# Fitting a minibinder to a replication-associated protein

How can a small protein cover an oily patch while accommodating the charges around it? This site on the rolling circle replication-associated protein of the Burkholderia cepacia complex mixes nonpolar and basic helix residues with nonpolar and acidic loop residues.

Target sequence: MTRDTAAGLVKKLIVLRQVRGRCKAIAADRRITLTYRENMQDESRLKRDFDALRRQLLKRPSFRGVAVGCRQERGALHVHMFVKERQSVQVLRSAWRNVVGEDGGNVHILRMNAAVDFLDIESFVGVLW

Starting minibinder, 64 residues: SEEFKEAVEDFIEPFAEKVGEDASELKEKLKESAKKGEPEFSNYKGSPSTFAKILWLAMKILQQ

Computed backbone of the complex, before any changes:
Amino acid sequence: MTRDTAAGLVKKLIVLRQVRGRCKAIAADRRITLTYRENMQDESRLKRDFDALRRQLLKRPSFRGVAVGCRQERGALHVHMFVKERQSVQVLRSAWRNVVGEDGGNVHILRMNAAVDFLDIESFVGVLW
Amino acid sequence: SEEFKEAVEDFIEPFAEKVGEDASELKEKLKESAKKGEPEFSNYKGSPSTFAKILWLAMKILQQ
């Protein structure tokens, strides 16, 4: 392992510990995945698009979440957002499509098991929320 | 660093639960494996095997 790789691992694990702690604090039990139709690799666009979605979600001021950006194997960026309670996939899809366009991406929701659901440290690129 | 050590230790318990092992036994197994330089991940498939490698590497860093 190179010196740069070791330093990268150290930083990612420290940040992922903080993310996990925040998910526990809100009692997150749903993992929402926001995807792009294209192979989107622009981290600045990811942040702008997620901030626009977040503004829509925070119209309910009690809404809380934790979100991170991740890369797929081919380099495509996506978002994992962790929230408490059941979410309407149709509401989330509509909100995401308002940001990225009608055919711009998709939304998936899975039940989160905090004891066994780890963030993939190799794919993690940054905290969005 | 103490912050990194705490981060590594905080991931041992949830990983142990995921793979069905006792957290104390897993921690000692990772420490011994990292000390020897001989990772043993044959019982973990898919995502758990990747995270086991990450924890093993983290233990190596802590032992330096």
């Amino acid at each position: 392992m190179t010196r740069d790789t070791a330093a990268g691992l150290v930083k990612k694990l420290i940040v992922l510990r903080q993310v996990r702690g925040r998910c526990k604090a809100i009692a997150a039990d749903r993992r929402i995945t926001l995807t792009y139709r294209e192979n989107m690799q622009d981290e600045s666009r990811l942040k702008r698009d997620f901030d626009a979605l977040r503004r829509q979600l925070l119209k309910r001021p009690s809404f809380r979440g934790v979100a991170v950006g991740c890369r797929q194997e081919r380099g495509a960026l996506h978002v994992h957002m962790f929230v408490k309670e059941r979410q309407s996939v149709q509401v989330l899809r509509s909100a995401w499509r308002n940001v990225v366009g009608e055919d711009g991406g998709n939304v998936h929701i899975l039940r989160m098991n905090a004891a066994v659901d780890f963030l993939d440290i190799e794919s993690f690129v940054g905290v969005l929320w | 660093s103490e912050e990194f050590k705490e981060a590594v230790e905080d991931f041992i318990e949830p990983f142990a639960e995921k793979v069905g092992e006792d957290a104390s036994e897993l921690k000692e197994k990772l420490k011994e494996s990292a000390k020897k330089g001989e990772p043993e991940f044959s019982n973990y498939k898919g995502s758990p095997s990747t995270f086991a490698k990450i924890l093993w590497l983290a233990m190596k860093i802590l032992q330096q």

All structures and binding outcomes here are computed rather than measured. Each variant is made from, and compared with, the best design so far, called the parent sequence. Only improvements are carried forward.

## 1. F4L+F51L

Problem: Binder F4, in helix 1, rests against target V10, L13 and I14, while F51, in helix 3, meets target F118. Is F4L+F51L worth keeping?

Solution: No, predicted binding declines. L51 still reaches target F118, but L4 retains only V10. Leucine may be too small to span this patch, though either change could be responsible.

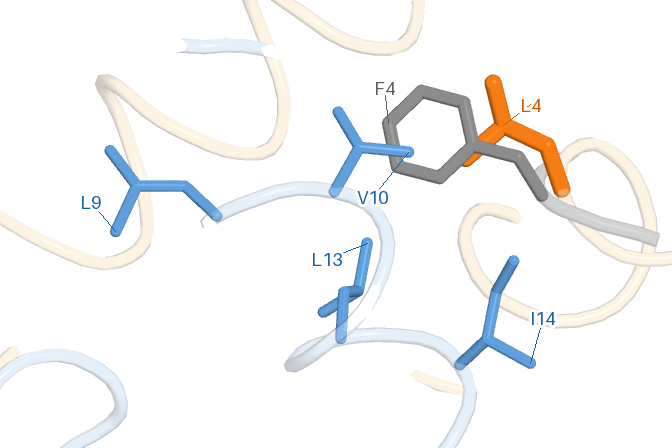
F4L beside target V10, L13 and I14, with the old side chain gray, the new one orange and target residues blue. Here and below, any dashes link polar atoms that lie close in one sampled model; the description keeps to bonds found in a majority of the models.

## 2. E3L+E6W

Problem: In helix 1, E3 touches target I14 and E6 forms a salt bridge with target R17. Does E3L+E6W make a weaker binder?

Solution: Yes, it is predicted to be far weaker. No reliable bound arrangement emerges. Losing a charge pair and adding a bulky ring are both plausible causes.

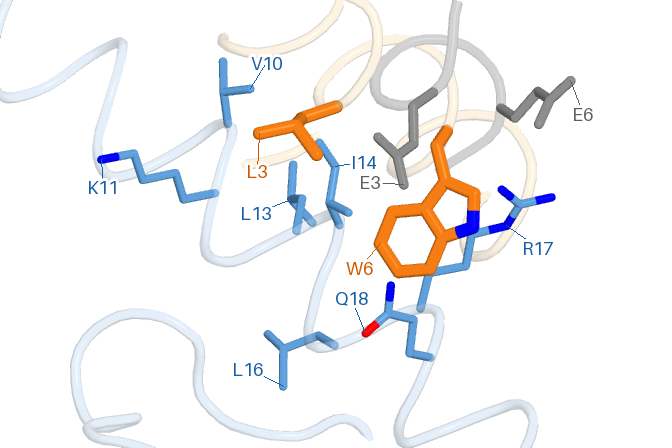
E3L+E6W laid onto the parent's pose, near target I14, R17 and Q18.

## 3. F4W+I54V

Problem: Binder F4 covers target V10, L13 and I14, and I54, in helix 3, meets target I121. Does F4W+I54V make the association less stable?

Solution: Yes, the modelled association is much less stable. The binder's placement is uncertain, but tryptophan might crowd the target helix, or valine might leave a gap.

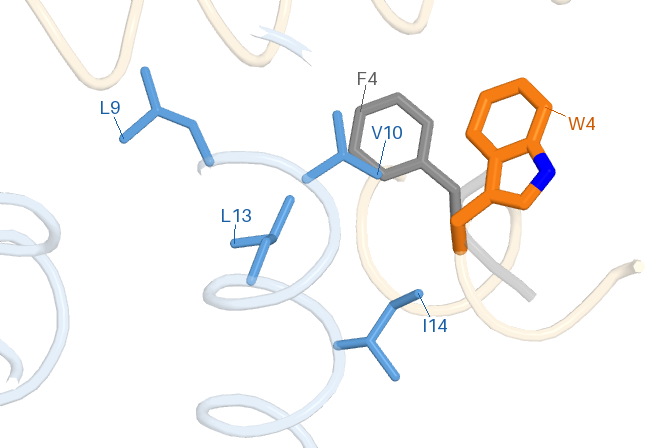
F4W near target V10, L13 and I14.

## 4. F11N

Problem: F11, in helix 1, lies among target L13, L16, R17, R20 and F118. Is the F11N variant better, worse or equivalent?

Solution: It is a far worse predicted binder, with no dependable docking position. A small polar amide probably cannot replace the ring's broad nonpolar surface in this parent sequence.

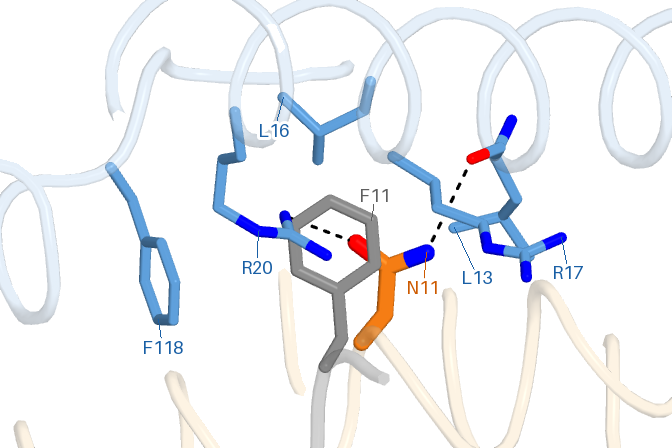
F11N among target L13, L16, R17, R20 and F118.

## 5. E6S+A7V+E17S

Problem: In helix 1, E6 pairs with target R17, A7 sits against target I14 and R17, and E17 has no steady partner. Which binds more strongly, E6S+A7V+E17S or the parent sequence?

Solution: The parent sequence is predicted to. V7 adds target L13, but S6 only grazes R17, and binder E3 leaves target I14. The lost salt bridge may outweigh the extra packing.

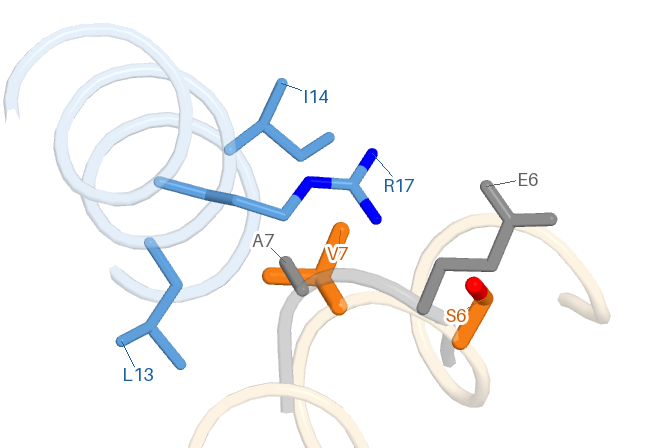
E6S+A7V beside target L13, I14 and R17.

## 6. A7E

Problem: Binder A7 tucks its methyl group against target I14 and R17. If adopted, would A7E be worth keeping?

Solution: No, computed binding falls sharply, and no trustworthy complex emerges. Despite the nearby arginine, this spot probably lacks the room and water that glutamate needs.

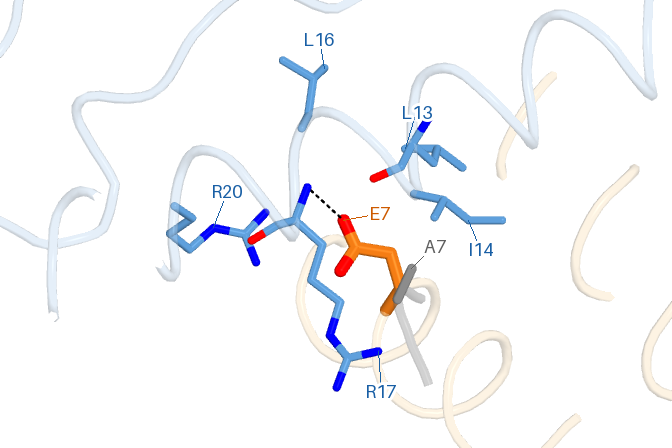
A7E near target L13, I14 and R17.

## 7. A7S+P14K+L57Q

Problem: In helix 1, A7 touches target I14 and R17, and P14 meets target R20 and F118. L57, in helix 3, contacts target M1. Does A7S+P14K+L57Q weaken binding?

Solution: Yes, predicted binding is weaker. S7 meets target L13 and R17, but K14 and Q57 only brush the target, and binder F15 and K18 lose target F118. Reduced packing may outweigh a new salt bridge from binder D10 to target R20.

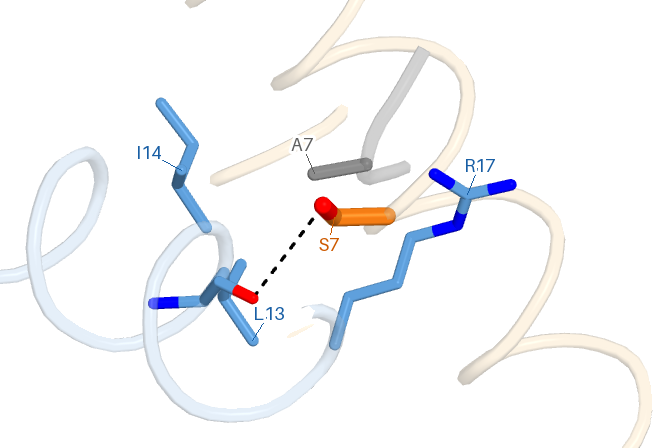
A7S beside target L13, I14 and R17.

## 8. L57P

Problem: Binder L57 leans on target M1. Does L57P make the association less stable?

Solution: Yes, modelled stability drops. P57 still touches M1, but binder K18 and F51 both lose target F118. Proline lacks a backbone hydrogen-bond donor and may distort helix 3.

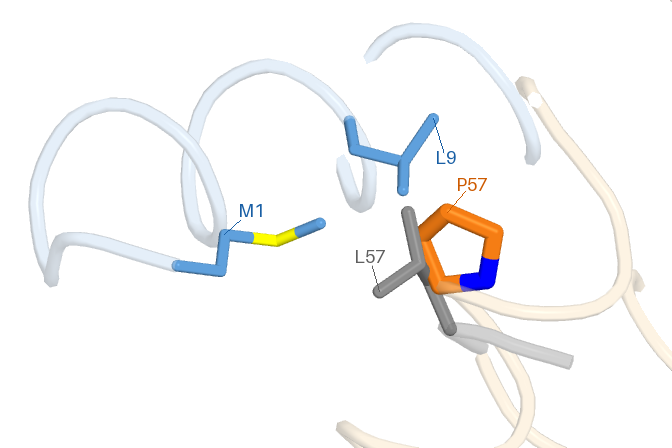
L57P near target M1 and L9.

## 9. A7E+E17F

Problem: Binder A7 adjoins target I14 and R17, while binder E17 makes no lasting contact. Is A7E+E17F better, worse or equivalent?

Solution: Predicted binding is far worse, and the binder cannot be placed reliably. A7E does this alone, so it is the likely cause, and E17F offers no apparent rescue.

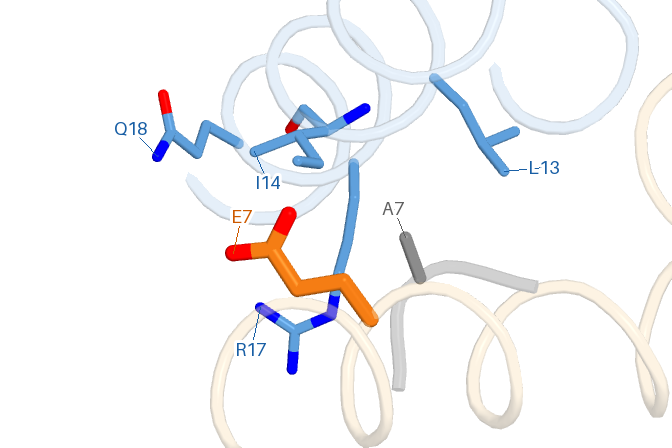
A7E beside target L13, I14, R17 and Q18.

## 10. E3I+D10G+E17R

Problem: Binder E3 touches target I14, D10 in helix 1 forms a salt bridge with target R17, and binder E17 is free. How does E3I+D10G+E17R rank against the parent sequence?

Solution: The parent sequence is expected to bind more strongly. I3 keeps target I14 and the binder's new arginine reaches target V116, but G10 loses the bridge. That loss, or glycine's tendency to loosen helices, could explain the decline.

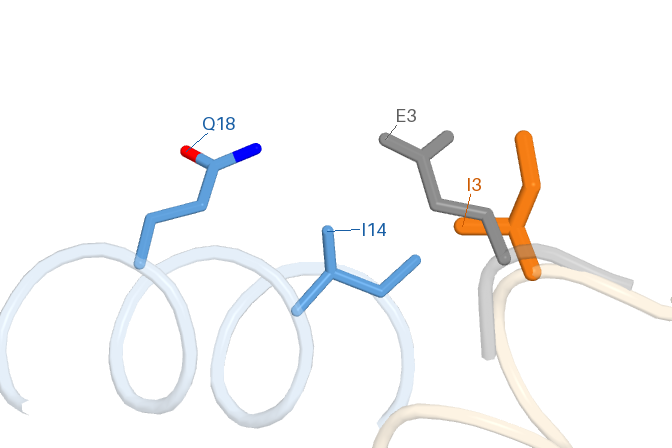
E3I near target I14 and Q18.

## 11. P14H

Problem: Binder P14 sits within helix 1, against target R20 and F118. Is P14H worth adopting?

Solution: Yes, predicted binding improves, and P14H enters the parent sequence. H14 contacts target R20 and V116, and binder I54 gains target E122, although binder F15 and K18 release F118. Removing proline may relax the helix, while the ring may suit the flat end of R20.

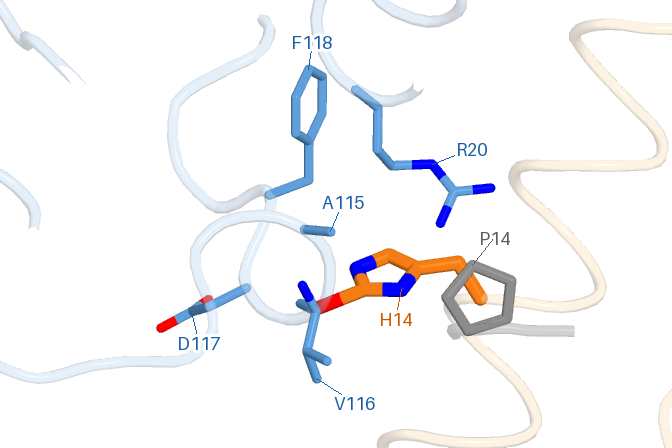
P14H beside target R20, V116 and F118.

## 12. K18A

Problem: K18, in helix 1, now only grazes target L119. Does K18A make a weaker binder?

Solution: No, computed binding is about the same, and the parent sequence stays. A18 meets target A115 and binder H14 hydrogen-bonds to the target's D117 backbone, while binder I61 loses target M1. These shifts may cancel.

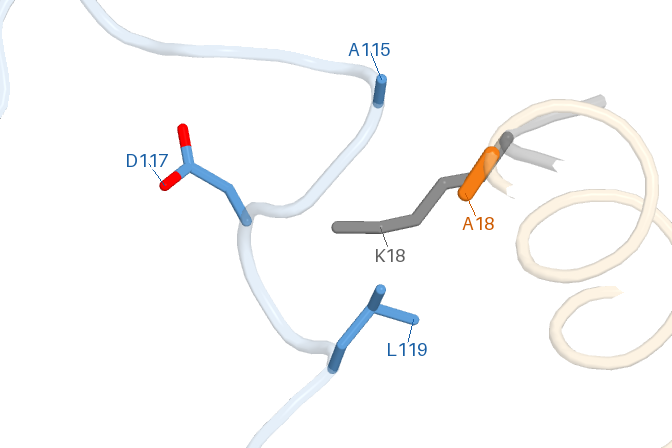
K18A near target A115, D117 and L119.

## 13. P48H+S49R

Problem: Neither P48 nor S49, both in helix 3, touches the target consistently. Does P48H+S49R destabilize the association?

Solution: No, the predicted association is more stable, and both changes join the parent sequence. Neither new residue finds a steady partner, so contacts do not explain the gain.

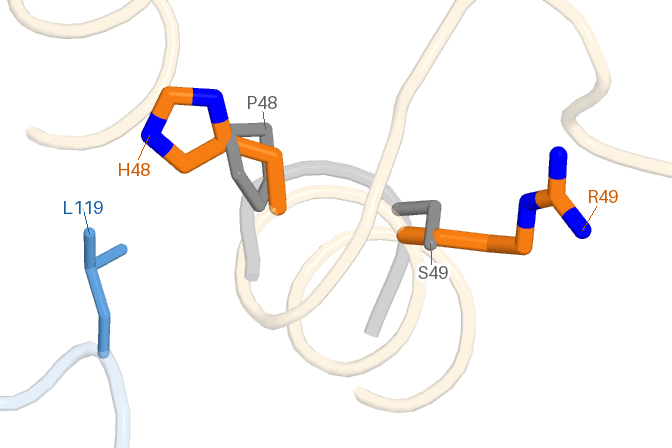
P48H+S49R with target L119.

## 14. A7P+K18Y

Problem: Binder A7 now lies against target L13 and R17, and K18 forms a salt bridge with target D117. Is A7P+K18Y better, worse or equivalent?

Solution: It is modelled as a far worse binder. P7 touches target I14, Y18 trades the bridge for target A115 and V116, and binder F11 loses target R20. Proline may disturb helix 1, compounding the lost charge pair.

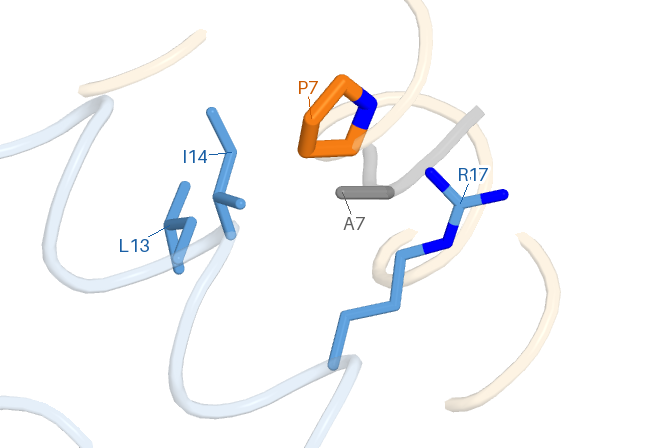
A7P beside target L13, I14 and R17.

## 15. F11N+K18A+I54E

Problem: Binder F11 contacts target L13, L16, R17, R20 and I121, K18 pairs with target D117, and I54 touches target I121. Which binds more strongly, F11N+K18A+I54E or the parent sequence?

Solution: Neither; the predictions are roughly equivalent, so the parent sequence stays. N11 hydrogen-bonds to target R20 and the L13 backbone, while E54 lies against target L9 and forms a salt bridge with K12. These contacts may offset the missing ring, a loss that is severe in the setting of variant 4.

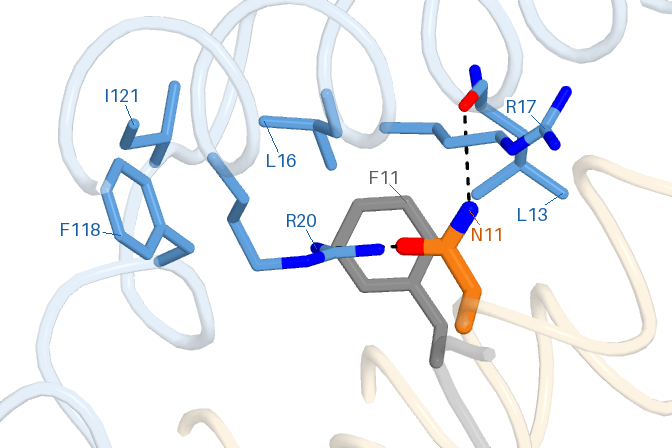
F11N among target L13, L16, R17, R20 and I121.

## 16. H14F+S47K+T50E

Problem: Binder H14 rests on target R20. In helix 3, S47 has no steady partner and T50 touches target E122. Is H14F+S47K+T50E worth keeping?

Solution: Not especially; predicted binding barely moves, and the variant is set aside. F14 retains R20 and K47 forms a salt bridge with target D120, but E50 loses contact. Repulsion from target E122 may cancel any gain.

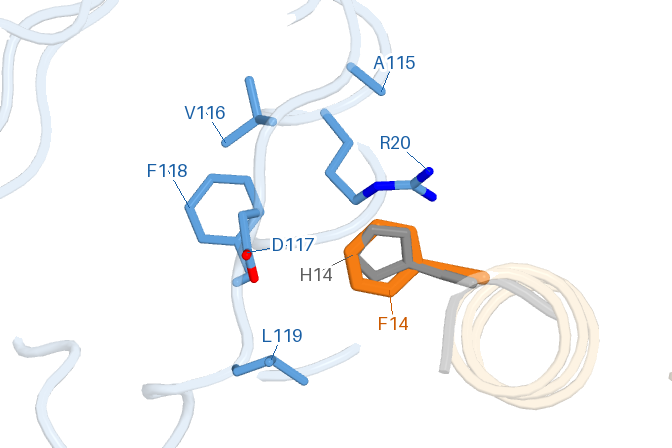
H14F near target R20, D117 and L119.

## 17. K18A+S47K+I54E

Problem: Binder K18 pairs with target D117, S47 is free, and I54 meets target I121. Does K18A+S47K+I54E make a weaker binder?

Solution: No, it is predicted to be stronger and becomes the parent sequence. A18 meets target A115, K47 touches target D120, and E54 contacts target L9 while pairing with K12. Binder H14 gains target A114, L119 and a hydrogen bond to the D117 backbone. Better charge matching and a closer loop fit are plausible reasons, though no single change can be credited.

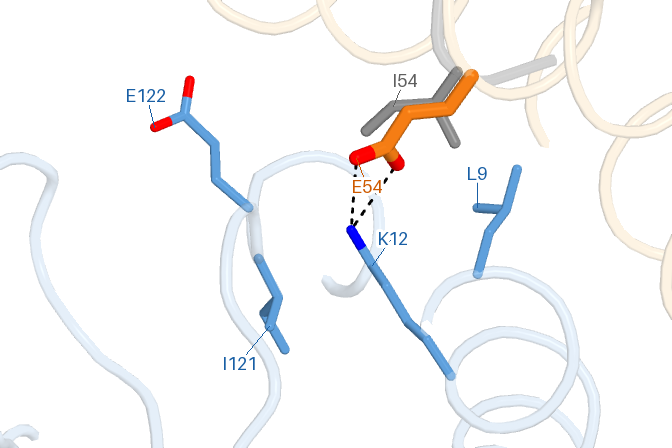
I54E beside target L9, K12, I121 and E122.

## 18. E6L+F11V+I61V

Problem: Binder E6 pairs with target R17, F11 covers target L13, L16 and R17, and I61, in helix 3, touches target M1, A6 and V10. Is E6L+F11V+I61V better, worse or equivalent?

Solution: Computed binding is far worse. L6 still touches target R17, but that arginine loses its bridges to binder positions 6 and 10. V11 reaches target L13 and F118, and V61 keeps only M1. New bridges to target R20 and D120 apparently cannot repay these losses.

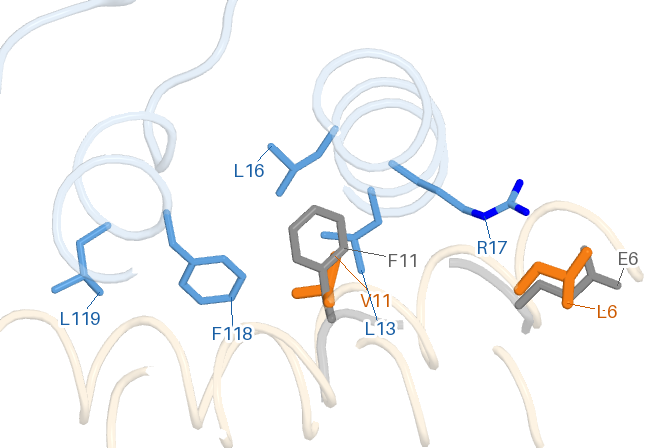
E6L+F11V near target L13, L16, R17 and F118.

## What the target asks of a binder

The best design is variant 17, carrying P14H+K18A+S47K+P48H+S49R+I54E. It is predicted to bind far better than the start, with a confidently modelled interface.

Final sequence: SEEFKEAVEDFIEHFAEAVGEDASELKEKLKESAKKGEPEFSNYKGKHRTFAKELWLAMKILQQ

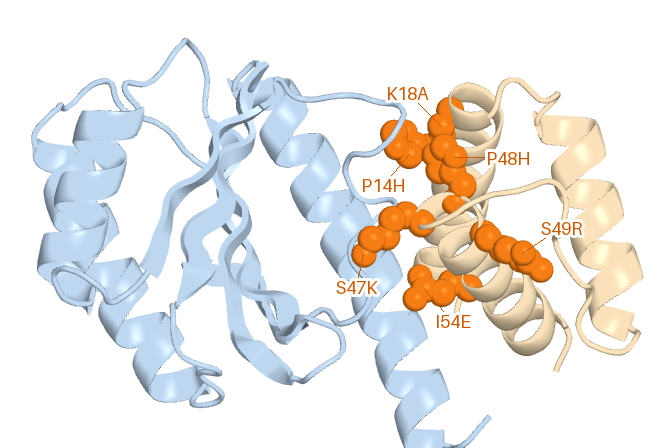
The final complex, with the target pale blue, the binder pale orange and side chains that differ from the start as orange spheres.

Along the target helix, the predictions favor large nonpolar binder residues: F4 against V10, L13 and I14, F11 against L13 and L16, and I61 against A6 and V10. Asparagine at binder position 11 is tolerated only in one combination. Position 7 fares best as a small alanine. Acidic binder residues complement the nearby charges, with E6 and D10 facing target R17 and E54 facing target K12.

At the target's loops, the predictions favor a ring at binder position 14, where histidine links target R20 and the D117 backbone. Binder A18 and H48 meet target A115, K47 meets target D120, and nonpolar F51 and L57 cover target L119 and M1, respectively.

The predictions disfavor glutamate at binder position 7 and proline at 57. Combined changes also suggest avoiding proline at 7, resizing F4, or removing the acids that face target R17.